Mutating a nanobody against a RelE/ParE family toxin

The target was a type II toxin-antitoxin system RelE/ParE family toxin from Rhizobiaceae.

Target sequence: MSAVLFHPRADGDQDEIYRWTVANWGEGKAAAYITGLHAHLERLAQLPGLWRPLSRRLTVLIETDEPIYVSRYRMHYVFFRRLHEGRLGVLRLIDVRRDMPRKLRRELIQMARDPLQ

Starting nanobody, numbered sequentially along the chain: QVQLQESGGGLVQAGGSLRLSCAASERISRRWIVGWFRQGPGKEREFAAAIILIAGTTYYADSVKGRFTISRDNDKNTVYLQMNSLKPDDTAVYYCAAMPLSPDYAYAPPDSYKYWGQGTQVTVSS

The two are predicted to dock like this:
Amino acid sequence: MSAVLFHPRADGDQDEIYRWTVANWGEGKAAAYITGLHAHLERLAQLPGLWRPLSRRLTVLIETDEPIYVSRYRMHYVFFRRLHEGRLGVLRLIDVRRDMPRKLRRELIQMARDPLQ
Amino acid sequence: QVQLQESGGGLVQAGGSLRLSCAASERISRRWIVGWFRQGPGKEREFAAAIILIAGTTYYADSVKGRFTISRDNDKNTVYLQMNSLKPDDTAVYYCAAMPLSPDYAYAPPDSYKYWGQGTQVTVSS
């Protein structure tokens, strides 16, 4: 079983990151970026002490015992939750230059309730 | 440890079509490349088609371009090879294979691929 699972929206985010990076930097850089992202996520799953909650308010709104967490890999924030069995569930990958709008917070709350794959 | 299983092979007349499936024992990460290779009687294993699972970019050997289409099922751990306008020269054991994406990936050499299925026979009669 993989230590890291992805919401379908996060799968789409990976596709967009890859395509954009190919268009601007070429296939080699895009492959390196995605490979590094996955290495970051696998390391993060093994080190839950490093997990930073996005907000205590979101934890209450999700109606679970676990908050939504945030981490940074290079130019992207990774929004994720803890899964059972010590696994990490990625909800979204967002460019760090974006503000965190209220629409994004509502989206994350809803996505945290979805089964991940 | 990923295990791959091909299916969909069989006997078909020239000009016919078959669809091969490559099922993975566990979910294949989007950072993987899946390829189809084939080995005819007395020949070396040769590249037929590949797909990068992230973004869905595809590659084809010249010998199959325009006749074969590689695709994936977003809801399943399965990659397909649609083979149209089949010729007797397409007769081979078809293998699916997988490798992780890397900055220096090469999709055509069989030695690039880490995991292999057991193969499925395709026989195209005159």

All structures and binding outcomes here come from computed predictions of the interface, and none was measured.

The first variant was Ser29Ala + Tyr59Gly. Ser29 in CDR1 only grazed the target's His38, and Tyr59 in CDR2 only grazed its Glu27. The pair was predicted to be neutral, so the starting design remained the running best. Ala29 still brushed His38, Gly59 had no lasting contact, and the binder's Arg30, Leu101 and Tyr105 picked up some packing. Probably neither original side chain had contributed much in this design.

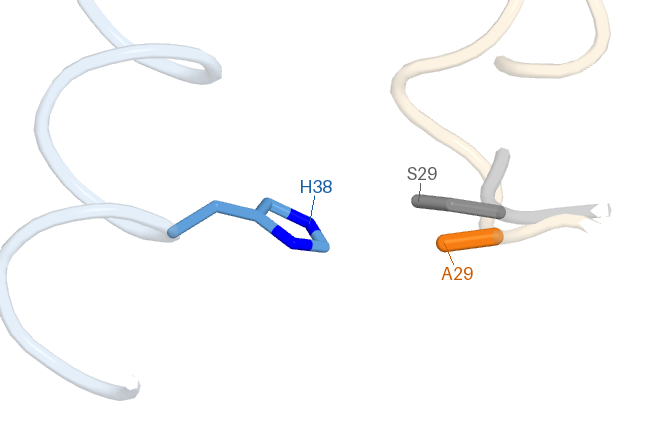
Ser29Ala beside the target's His38, with the old side chain in gray, the new one in orange and target residues in blue. These views use one predicted model apiece and draw its polar contacts as dashes; some don't hold up in repeat predictions, and the text doesn't count them.

Ile54Glu + Ala55Met + Tyr59Phe changed CDR2. Ile54 lay against the target's Gln14, Tyr18 and Ile34, while Ala55 rested on Tyr18 and Arg19 and hydrogen bonded to Asp15 through its backbone. Tyr59 was at the fringe of Glu27. This variant was predicted to bind far worse and was dropped. It could not be placed reliably on the target. A carboxylate in a largely nonpolar site near Asp15 may have been costly, as may a long methionine in alanine's place, but the effects could not be separated.

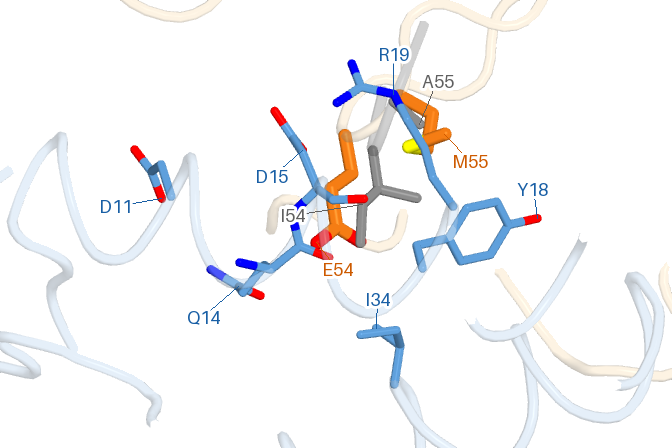
Ile54Glu and Ala55Met laid onto the earlier design's pose, with the target's Asp11, Gln14, Asp15, Tyr18, Arg19 and Ile34.

Ala55Gly + Tyr105Phe removed the methyl group beside the target's Tyr18 and Arg19, along with the CDR3 hydroxyl that hydrogen bonded to its Glu27. The combination was predicted to be beneficial and became the running best. The Gly55 backbone now bonded to both Asp15 and Arg19, and Phe105 leaned against Glu27. Elsewhere in the binder, Ile52 reached Tyr18, Arg31 hydrogen bonded to His38, and Tyr59 hydrogen bonded to Glu27. Glycine may have let CDR2 settle closer to the helix, although this variant alone could not assign the credit.

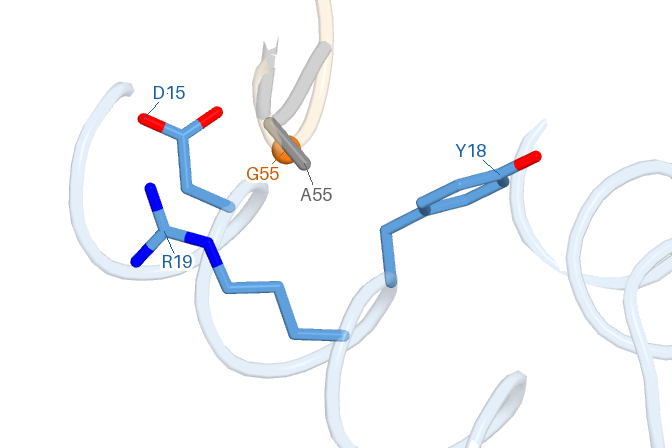
Ala55Gly with the target's Asp15, Tyr18 and Arg19.

Arg31Ser + Ile54Tyr + Pro103Met touched all three CDRs. Arg31 lay along the target's Ile34 and His38, hydrogen bonding to the latter. Ile54 met Gln14, Tyr18 and Ile34, and Pro103 sat against Ala32. A much weaker binder was expected, and the mutations were discarded. With no dependable pose, the cause was uncertain. Serine may have been too short, tyrosine too bulky, or methionine too flexible a replacement for proline.

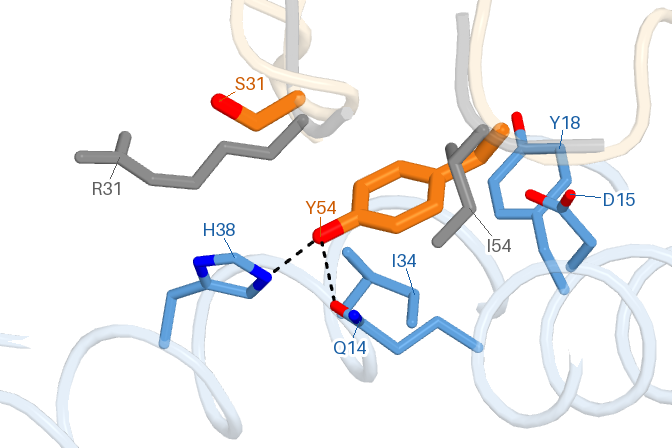
Ile54Tyr and Arg31Ser with the target's Gln14, Asp15, Tyr18, Ile34 and His38.

Leu101Phe + Pro103Tyr put aromatic rings into CDR3, where Leu101 contacted the target's Tyr18 and Ala31 and Pro103 contacted its Ala32. The prediction was strongly deleterious, leaving the running best unchanged. No convincing complex emerged. Alanines on a helix let a partner approach closely, so one or both rings may have held the loop too far away.

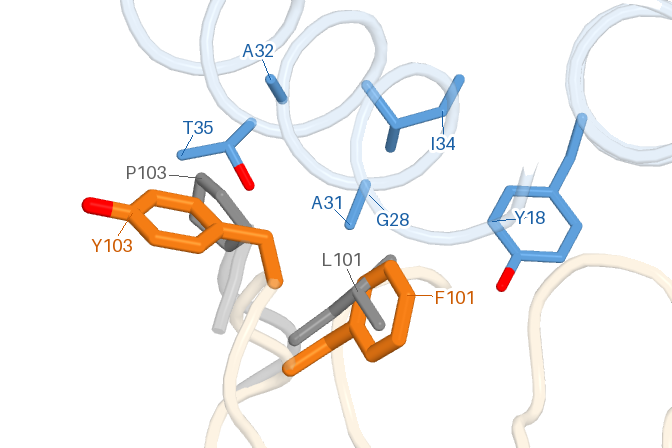
Leu101Phe and Pro103Tyr with the target's Tyr18, Gly28, Ala31, Ala32, Ile34 and Thr35.

Ile54Pro, on its own, replaced the side chain that met the target's Gln14, Tyr18 and Ile34. It was predicted to bind better and was carried forward. Pro54 contacted only Tyr18, but the binder's Arg30 now reached Gln14 and its Leu101 reached Ile34. The Arg31 hydrogen bond to His38 disappeared, and framework Arg72 came near the target's like-charged Arg19. Proline stacks well on aromatic rings and restricts the backbone, so it may have steadied the turn beside Gly55 while leaving room for other side chains.

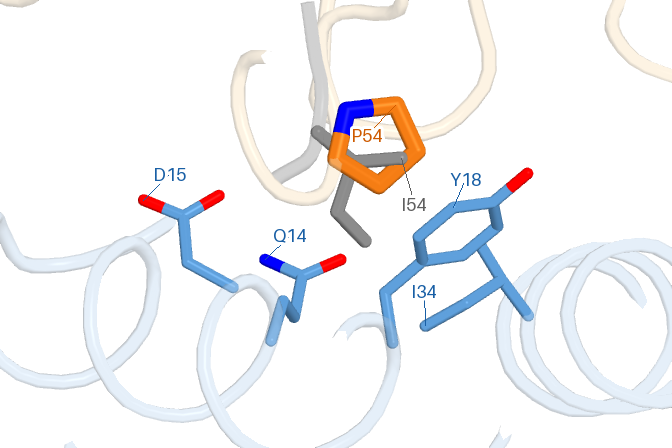
Ile54Pro with the target's Gln14, Asp15, Tyr18 and Ile34.

Next came Leu53Phe + Leu101Arg + Ser102Phe. Leu53 and Ser102 made only glancing contact with the target's Asp15 and Ala31, respectively. Leu101 nestled among Tyr18, Ala31 and Ile34, and its backbone hydrogen bonded to Thr35. The set was expected to hurt binding severely and was not kept. Its position on the target could not be modelled with confidence. Burying a charge in the nonpolar site of Leu101 was a plausible cause, though either phenylalanine could have contributed.

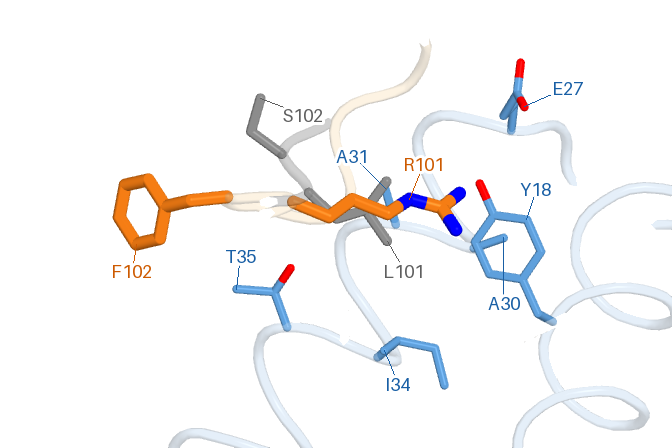
Leu101Arg and Ser102Phe laid onto the earlier design's pose, with the target's Tyr18, Glu27, Ala30, Ala31, Ile34 and Thr35.

In Pro54Trp + Gly55Gln + Pro103Asn, the replaced residues were Pro54 against the target's Tyr18, Gly55 with its backbone bonds to Asp15 and Arg19, and Pro103 against Ala32. Binding was predicted to be far worse, so the running best stood. The variant had no trustworthy pose. Every mutation enlarged a compact residue and changed its backbone preferences, which probably spoiled the close fit of one or both loops.

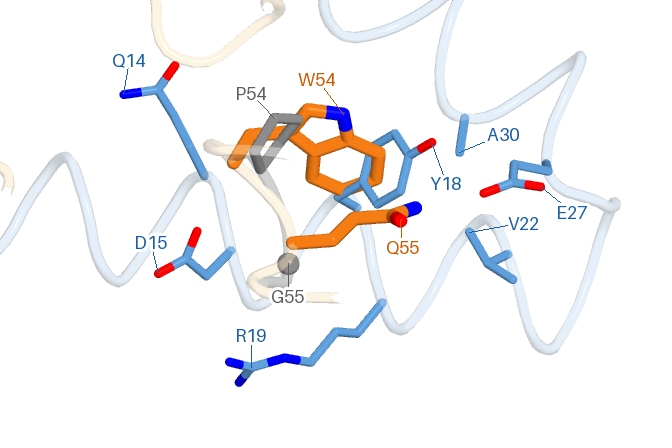
Pro54Trp and Gly55Gln laid onto the earlier design's pose, with target residues including Gln14, Asp15, Tyr18 and Arg19.

Leu53Trp enlarged a CDR2 residue that just skimmed the target's Asp15. This single mutation was predicted to be highly deleterious and was set aside. Trp53 itself still only skimmed Asp15, but in CDR1, Arg27 lost its salt bridge to Asp11, and Arg30 lost its salt bridge and packing with Asp15. The indole may have displaced the neighboring loop. A residue with little target contact could evidently matter through its neighbors.

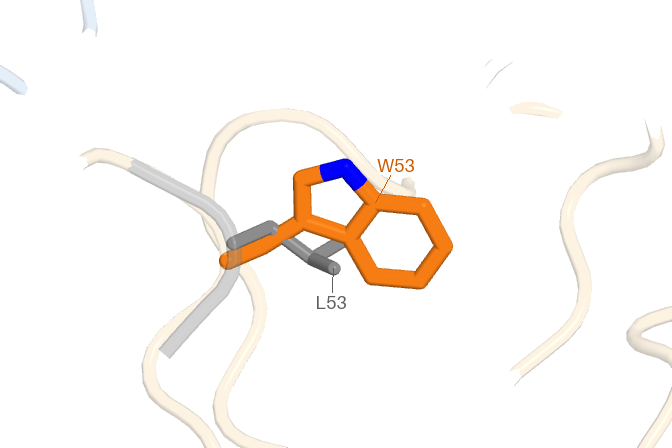
Leu53Trp, with no target residue close enough to be drawn.

Ser29Thr added a methyl group to a residue at the edge of the target's His38. It was expected to make no real difference and was not retained. Thr29 brushed Phe6 as well as His38, but such light contacts probably buried too little surface to matter.

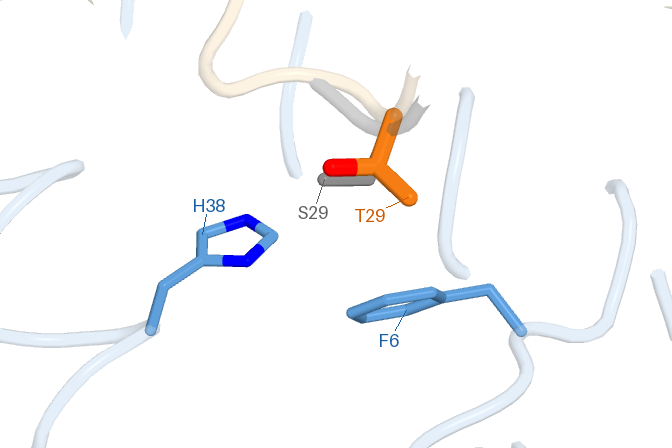
Ser29Thr with the target's Phe6 and His38.

Ile28Leu + Ser29Thr + Arg31Ile reworked CDR1. Ile28 had no persistent target contact, Ser29 grazed the target's His38, and Arg31 rested against that histidine. The variant was expected to be a stronger binder and became the running best. Leu28 and Thr29 stayed peripheral, whereas Ile31 fitted against Ile34, Thr35 and His38. The binder's Leu101 traded its Ile34 contact and backbone bond to Thr35 for packing against Thr35, and Arg72 was no longer close to Arg19. A branched hydrophobic side chain plausibly suited this patch better than arginine. Since Ser29Thr alone had been neutral, Arg31Ile was the likeliest contributor, but it was never separated from Ile28Leu.

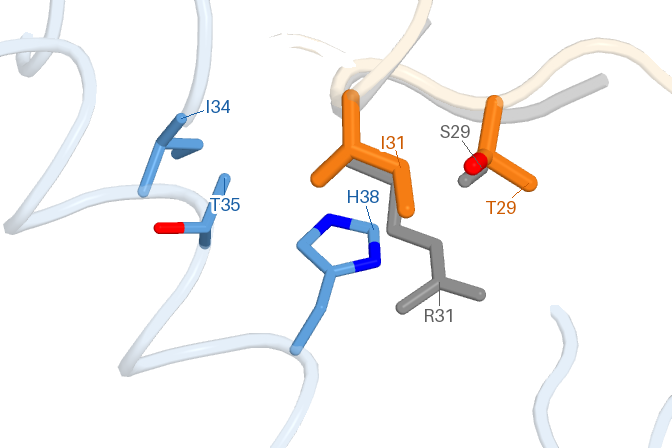
Arg31Ile and Ser29Thr with the target's Ile34, Thr35 and His38.

Phe105Tyr restored the hydroxyl to the ring that leaned on the target's Glu27. The predicted effect was neutral, and phenylalanine stayed. Tyr105 regained its hydrogen bond to Glu27, which may only have repaid the cost of shedding water. This suggested that Ala55Gly had supplied the earlier gain from Ala55Gly + Tyr105Phe, although the surrounding sequence had since changed.

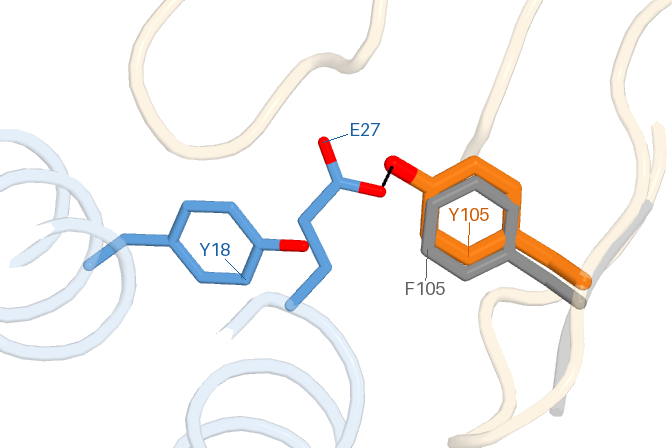
Phe105Tyr with the target's Tyr18 and Glu27.

Thr57Arg + Ala108Ser altered residues in CDR2 and CDR3 that made no consistent contact with the target. The variant was predicted to bind about as well as the running best and was not adopted. Neither new side chain found a partner on the target, which probably explained the tolerance.

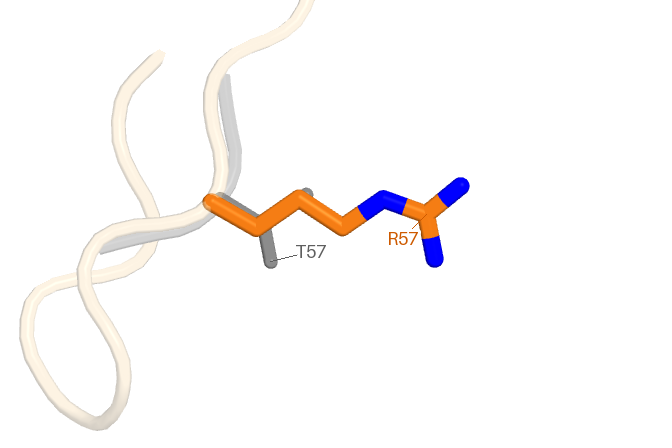
Thr57Arg, with no target residue near enough to show.

Tyr107Pro replaced a CDR3 ring that did not regularly touch the target. It was expected neither to help nor to hurt, and tyrosine was kept. Pro107 also stayed clear of the interface, and the loop apparently accommodated its restricted backbone.

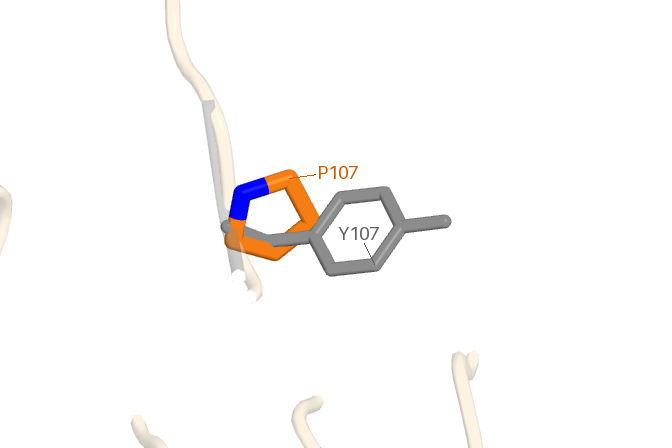
Tyr107Pro, with no target residue within drawing range.

Ala106Asn introduced an amide at another CDR3 position without stable target contact. This too was predicted to be neutral, and the running best was unchanged. Asn106 did not engage the target, presumably because it faced solvent.

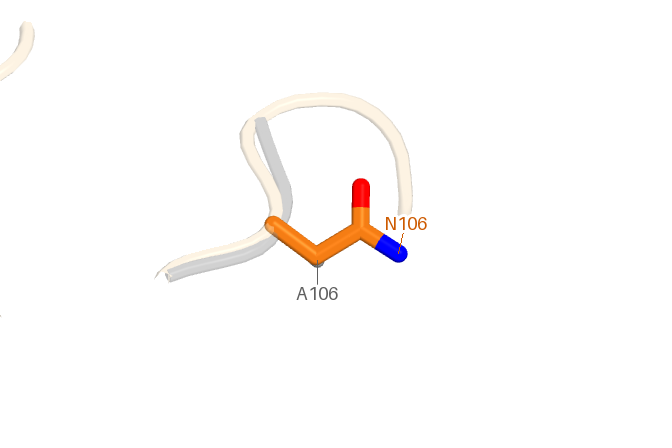
Ala106Asn, with no target residue nearby to draw.

The best design overall was Ile28Leu + Ser29Thr + Arg31Ile + Ile54Pro + Ala55Gly + Tyr105Phe. It was predicted to bind far better than the start, with a confidently modelled interface.

Final sequence: QVQLQESGGGLVQAGGSLRLSCAASERLTRIWIVGWFRQGPGKEREFAAAIILPGGTTYYADSVKGRFTISRDNDKNTVYLQMNSLKPDDTAVYYCAAMPLSPDFAYAPPDSYKYWGQGTQVTVSS

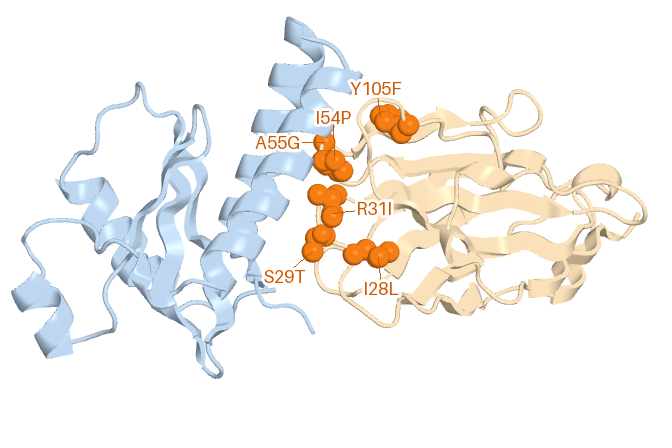
The whole final complex, with the target in pale blue, the binder in pale orange and the side chains that differ from the start as orange spheres.

The predictions favored a binder that fitted closely against the target's helices and brought positive charge to their aspartates. Binder Arg27 paired with the target's Asp11, and Arg30 and framework Arg72 paired with Asp15. The target's Tyr18 was surrounded by the nonpolar Ile52, Pro54 and Leu101, while Gly55 offered its backbone to Asp15 and Arg19. Hydrophobic Ile31 covered the target's Ile34, Thr35 and His38, Leu101 also met Ala31 and Thr35, and compact Pro103 lay against Gly28 and Ala32. The target's Glu27 accepted a hydrogen bond from Tyr59 and tolerated either phenylalanine or tyrosine at binder position 105.

The substitutions tried at binder positions 29, 57 and 106 to 108 made little predicted difference. The predictions disfavored tryptophan at 53 and every combination that put larger or charged side chains at 54, 55, 101 or 103, where compact or aliphatic residues appeared to be the safer choice.